# A nanobody against an IraD/Gp25-like protein

Our target was an IraD/Gp25-like domain-containing protein from Bacillota, possibly a single domain of a longer chain.

Target sequence: MELKLRDGDYVPDGQGGVERVEGARELLERVLWKLTVRRGSFPLLPELGSRLYLLPRAKPGERSALAAQYAAEALADEAGLVLNTVTFTESGGTSTLRLELEWRGESFTVETVL

Starting nanobody: QVQLVESGGGLVQAGGSLRLSCAASGRTFSIVYVGWFRQAPGKEREIVGAIKWENGLTYYADSVRGRVTISRDYAQNTVYLQMNSLKPEDTAVYYCAALVRDDDDDDDDDDLVTYWGQGTQVTVSS

Backbone model:
Amino acid sequence: MELKLRDGDYVPDGQGGVERVEGARELLERVLWKLTVRRGSFPLLPELGSRLYLLPRAKPGERSALAAQYAAEALADEAGLVLNTVTFTESGGTSTLRLELEWRGESFTVETVL
Amino acid sequence: QVQLVESGGGLVQAGGSLRLSCAASGRTFSIVYVGWFRQAPGKEREIVGAIKWENGLTYYADSVRGRVTISRDYAQNTVYLQMNSLKPEDTAVYYCAALVRDDDDDDDDDDLVTYWGQGTQVTVSS
Repeated sequence: MELKLRDGDYVPDGQGGVERVEGARELLERVLWKLTVRRGSFPLLPELGSRLYLLPRAKPGERSALAAQYAAEALADEAGLVLNTVTFTESGGTSTLRLELEWRGESFTVETVL
Repeated sequence: QVQLVESGGGLVQAGGSLRLSCAASGRTFSIVYVGWFRQAPGKEREIVGAIKWENGLTYYADSVRGRVTISRDYAQNTVYLQMNSLKPEDTAVYYCAALVRDDDDDDDDDDLVTYWGQGTQVTVSS
């Protein structure tokens, strides 16, 4: 099952898959929130969000490893979520993060522009 | 600078519903996130949920997930908190907060400033 977000919106997989698994839409929205909010910026919630905004300051050869580290950090408090794969790509000034994850025995893909 | 005014609080019976509003004014084009928070008597202030201003992506705290909905009216610069199936433990002062990009600084846009509203009381009776 795959959910893709591009430019901050859902990209349908043609199957309606996220709606077939109870709670999956809410989970994936929460995942996207945690990936895209700057860690430390929310009042009273210093650990909400990710450090992904720091990637442009890192050396290009280190960015993929840091992206995986920052994604795992942002999602560490999600019980029952397994983060299998993090793929970071850069093209034409655009950075894209793709996560392959498991939750309640189902597989999901989250993709967002950074 | 941004000003926030909450409204819609009041007394409601358990099981009921209530809709709170948070009207923003000032430099509203710089708002990045709006959050709803609450503080019950004798407790620390806690997040209820939040919304990304630009695209409406929402986040909800575990304690309220499934019972609340946050939405925004971009044209009116207003964020709503719809609360359903209210319980006495939802009694609190509810605050909205805006996380706003600071336009006076350089091109580093990782700095956000938080502005708080004054709060609106919600009381849920049994």

The site comprised a helical stretch around target Trp33, the following loop around Phe42, and Arg57 on another helix. We number each chain sequentially, without an antibody numbering scheme.

A script chose the mutations, all in the binder, and each candidate was compared with the template, the best design up to that point. Every structure and verdict here came from computer prediction rather than experiment.

## 1. Binder position 51

With p.Ile51Val, the predicted association with the target seemed to hold. This CDR2 residue only grazed target Trp33, before and after, so the missing methyl group probably mattered little. We kept the starting design as the template.

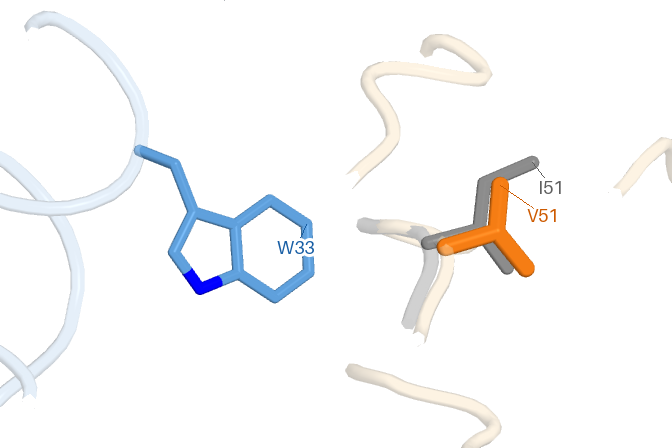
The p.Ile51Val mutation beside target Trp33, with the old side chain gray, the new one orange and target residues blue. In every panel, a dashed line is a polar contact in that particular model; the discussion ignores those that don't recur across predictions.

## 2. Binder position 99

Predicted affinity for p.Leu99Glu was severely compromised. In CDR3, leucine had rested against target Phe42 and Pro43, whereas glutamate reached only Pro43. Binder Lys52 gained a hydrogen bond to target Thr36, but a charge beside this hydrophobic patch presumably cost more. Leucine stayed.

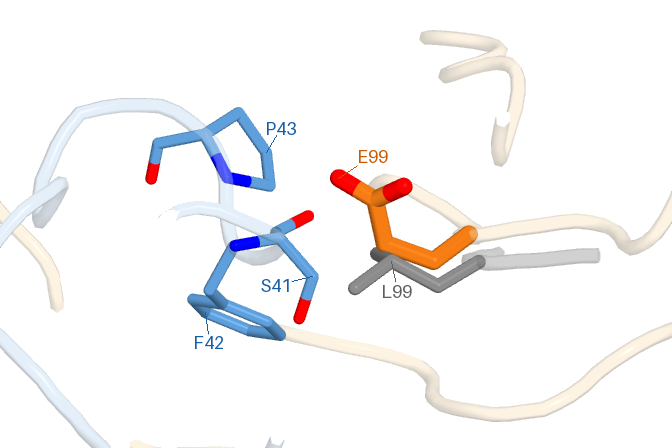
The p.Leu99Glu mutation with target Ser41, Phe42 and Pro43.

## 3. Binder position 110

The p.Asp110Gln change seemed to do little in the model. Glutamine preserved this CDR3 residue's backbone hydrogen bond to target Arg38, but gave up packing against target Tyr53 and a salt bridge to Arg57. Binder Asp108 also lost its bridge to Arg57, suggesting that these pairings contributed little. The template stood.

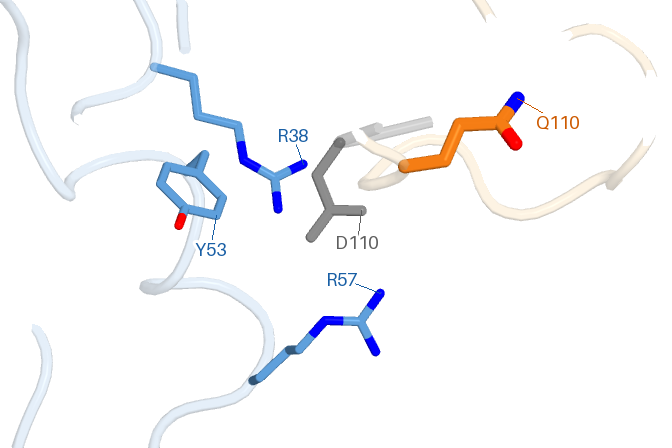
The p.Asp110Gln mutation with target Arg38, Tyr53 and Arg57.

## 4. Binder position 33

With p.Tyr33Arg, the modelled association deteriorated sharply. Like tyrosine, arginine in CDR1 lay against target Trp33, Val37 and Phe42, but it hydrogen-bonded to Ser41 instead of the Thr36 backbone.

Elsewhere, binder Lys52 bonded to target Thr36 and binder Asp110 paired with target Arg38, while the Asp108 salt bridge disappeared. A long, positive side chain probably suited these nonpolar surroundings poorly. We retained tyrosine.

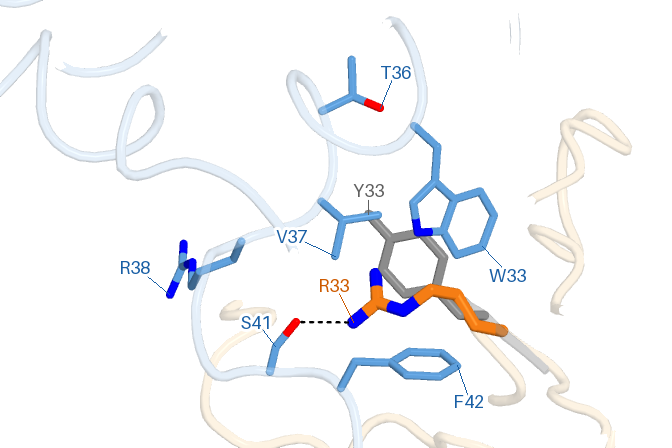
The p.Tyr33Arg mutation with target Trp33, Thr36, Val37, Ser41 and Phe42.

## 5. Binder position 33

Predicted affinity for p.Tyr33Asn improved. Asparagine still met target Trp33 and Phe42, although it gave up Val37 and the bond to the Thr36 backbone. Binder Lys52 gained a hydrogen bond to Thr36, binder Leu112 settled against target Arg38, and binder Asp109 replaced Asp108 in pairing with target Arg57. Binder Leu99 left Phe42 and Pro43.

A small, neutral residue may have let the interface settle more comfortably. The Lys52 bond alone could not explain the gain, since it had also appeared with arginine. This candidate became the template.

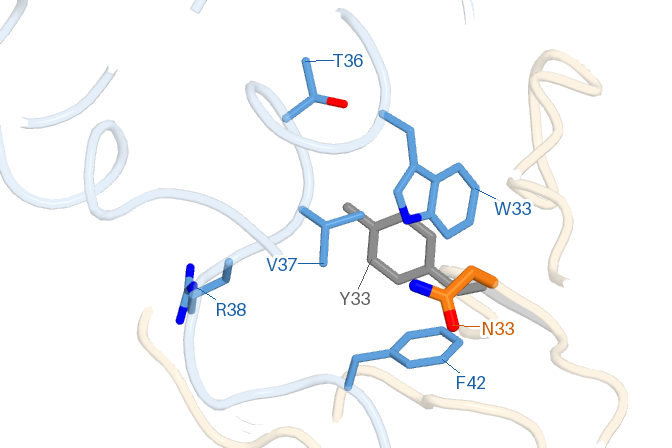
The p.Tyr33Asn mutation with target Trp33, Thr36, Val37 and Phe42.

## 6. Binder position 57

The p.Leu57Met change seemed to hurt predicted binding. From CDR2, leucine had touched Glu29, Leu32 and Trp33 on the target helix, and methionine lost Glu29. The branched side chain perhaps fitted that surface better than a flexible, linear one, and we kept it.

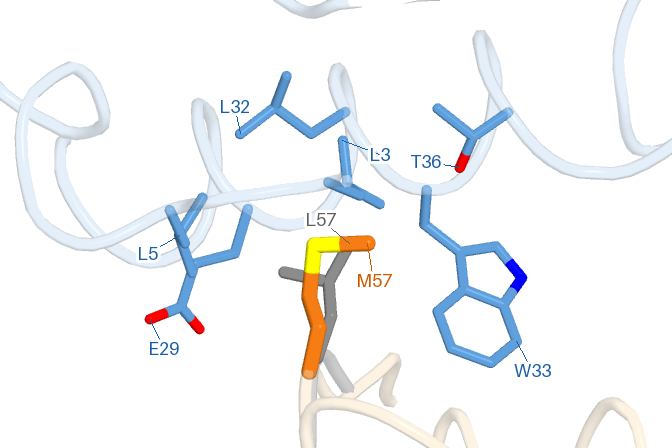
The p.Leu57Met mutation with target Glu29, Leu32, Trp33 and Thr36.

## 7. Binder position 59

With p.Tyr59Asp, the computed association deteriorated drastically. The CDR2 tyrosine had lain against target Arg30, Trp33 and Leu48, and with aspartate the model could not place the binder reliably. A short carboxylate presumably could not replace the ring's broad packing surface. Tyrosine remained.

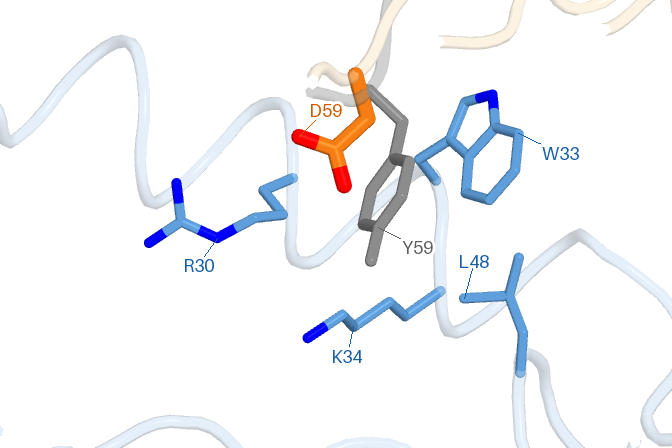
The p.Tyr59Asp mutation with target Arg30, Trp33, Lys34 and Leu48.

## 8. Binder position 99

Predicted affinity for p.Leu99Val improved. In the current template, leucine sat against target Ser41. Valine met Pro43 instead, and binder Lys52 gained packing against target Thr36. Glutamate had also touched Pro43, so valine's compact, nonpolar character was the likelier advantage. We carried valine forward alongside Asn33.

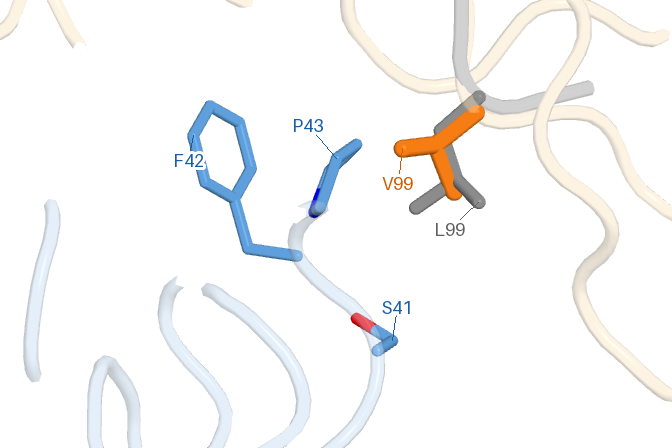
The p.Leu99Val mutation with target Ser41, Phe42 and Pro43.

## 9. Binder position 55

The p.Asn55Gly change seemed to help predicted binding. Asparagine in CDR2 had touched target Gly8, whereas glycine made no lasting contact, and binder Lys52 lost its packing against target Thr36. These contacts did not explain the gain, though glycine may have eased a turn in the loop. Gly55 joined the template.

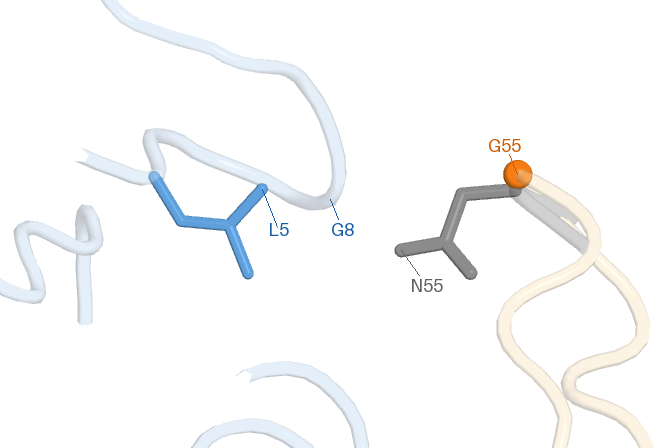
The p.Asn55Gly mutation with target Leu5 and Gly8.

## 10. Binder position 58

With p.Thr58Asp, the predicted association deteriorated markedly. Threonine in CDR2 had only brushed target Glu29 and Trp33. Aspartate put a negative charge near Glu29, and repulsion was the likely penalty, even from so peripheral a position. We kept threonine.

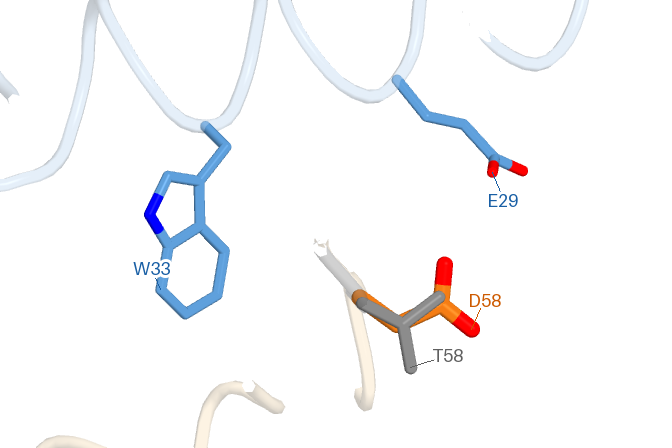
The p.Thr58Asp mutation with target Glu29 and Trp33.

## 11. Binder position 52

Predicted affinity for p.Lys52Val was badly compromised. The CDR2 lysine had leaned on target Trp33 while hydrogen-bonding to both the backbone and the side chain of Thr36. Valine kept only the Trp33 contact, which suggested that lysine's reach and polar tip mattered. Lysine stayed.

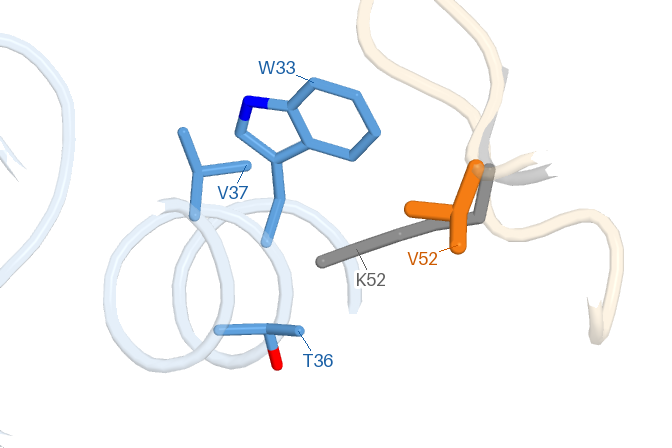
The p.Lys52Val mutation with target Trp33, Thr36 and Val37.

## 12. Binder position 57

The p.Leu57Met change, now on the template carrying Val99 and Gly55, again seemed to hurt predicted binding. Methionine retained target Leu32 and Trp33 but missed Glu29, and this time binder Asn33 also lost contact with target Trp33. The repeat supported a preference for leucine's shape, and the template stood.

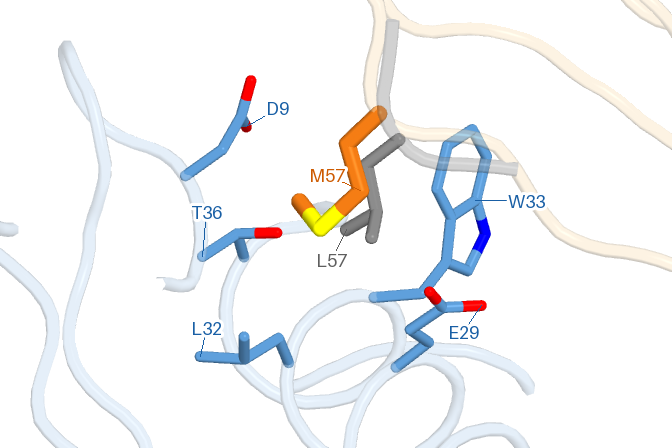
The p.Leu57Met mutation with target Asp9, Glu29, Leu32 and Trp33.

## 13. Binder position 97

With p.Ala97Phe, the modelled association deteriorated. Alanine at the base of CDR3 had scarcely reached target Pro43. Phenylalanine pressed against both Phe42 and Pro43, but binder Asn33 lost its own contact with Phe42. The ring may have crowded an already occupied patch, and we retained alanine.

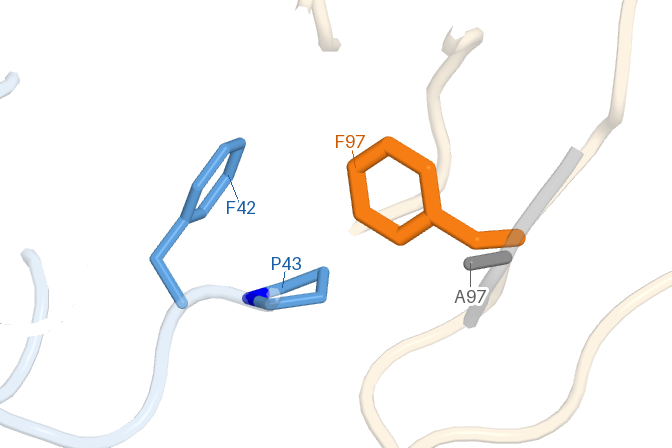
The p.Ala97Phe mutation with target Phe42 and Pro43.

## 14. Binder position 114

Predicted affinity for p.Thr114Tyr was essentially unaltered. Either residue at this CDR3 position rested on target Pro43, and with tyrosine, binder Val99 also reached target Phe42. There seemed to be room for a ring but little reward, so threonine remained.

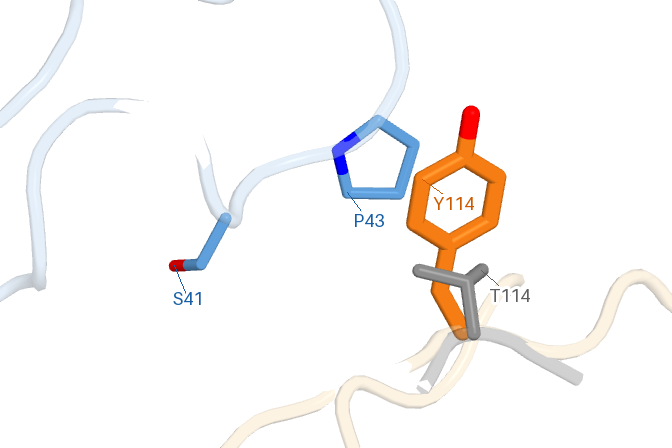
The p.Thr114Tyr mutation with target Ser41 and Pro43.

## 15. Binder position 50

The p.Ala50Lys change seemed to hurt predicted binding severely. Alanine in CDR2 had nestled against target Trp33 and Phe42, and with lysine no dependable arrangement of the complex emerged. That space was probably too tight and nonpolar for a long, charged side chain. We kept alanine.

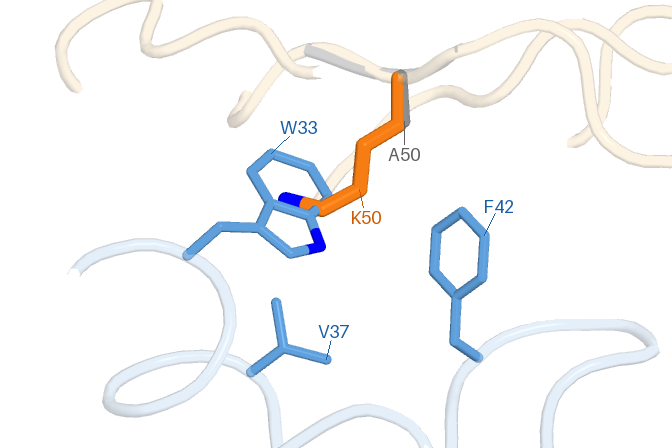
The p.Ala50Lys variant overlaid on the template's pose, with target Trp33, Val37 and Phe42.

## 16. Binder position 109

With p.Asp109Ser, the predicted association seemed to hold. The CDR3 aspartate had formed a salt bridge with target Arg57, while serine found no consistent partner. As at position 110, this pairing appeared dispensable, perhaps because water competed for the charges. The template was unchanged.

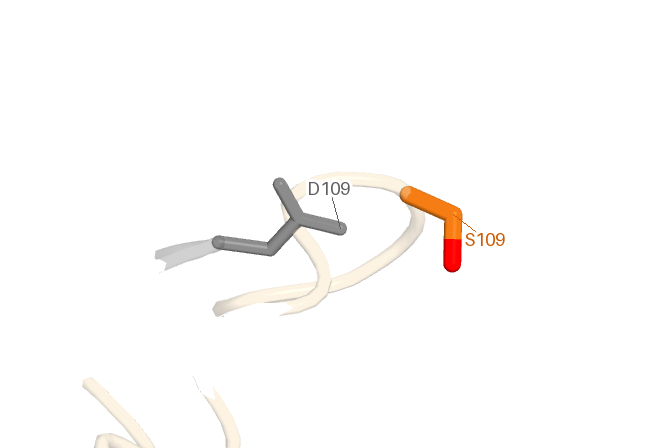
The p.Asp109Ser mutation, with the old binder overlaid on the new pose and no target residue near enough to draw.

## What the target asks of a binder

The best design overall was candidate 9, carrying p.Tyr33Asn, p.Leu99Val and p.Asn55Gly. It ranked far above the starting nanobody, and its interface was predicted with confidence.

Final sequence: QVQLVESGGGLVQAGGSLRLSCAASGRTFSIVNVGWFRQAPGKEREIVGAIKWEGGLTYYADSVRGRVTISRDYAQNTVYLQMNSLKPEDTAVYYCAAVVRDDDDDDDDDDLVTYWGQGTQVTVSS

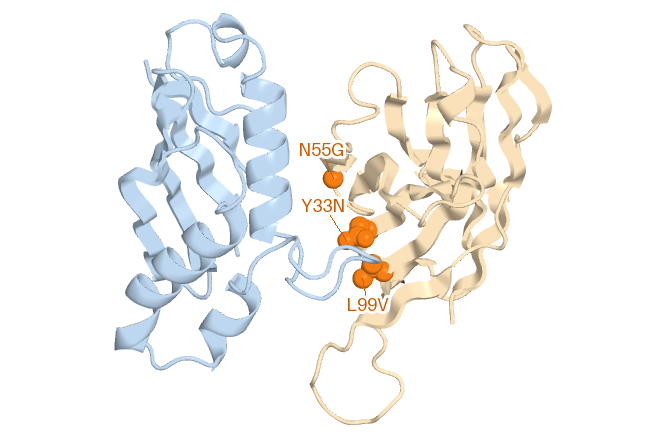
The final complex, with the target pale blue, the binder pale orange and side chains that differ from the start as orange spheres.

The predictions favored a close fit around target Trp33 and Phe42. On the binder, that meant a tiny Ala50, a small, neutral Asn33, a branched Leu57 and an aromatic Tyr59, with Lys52 reaching out to hydrogen-bond to target Thr36. They also favored a compact, nonpolar Val99 against target Pro43, and glycine at binder position 55.

The binder's framework residues Phe37, Arg45, Ile47 and Trp116 covered the target loop from Phe42 to Leu45, though none was varied. Binder positions 51 and 114 tolerated the substitutions tried, and salt bridges to target Arg57 appeared optional.

What the predictions advised against was extra bulk at binder position 97, an acid at 58 beside target Glu29, and charged replacements at 33, 50, 59 or 99, where the binder met the target's largely nonpolar surface.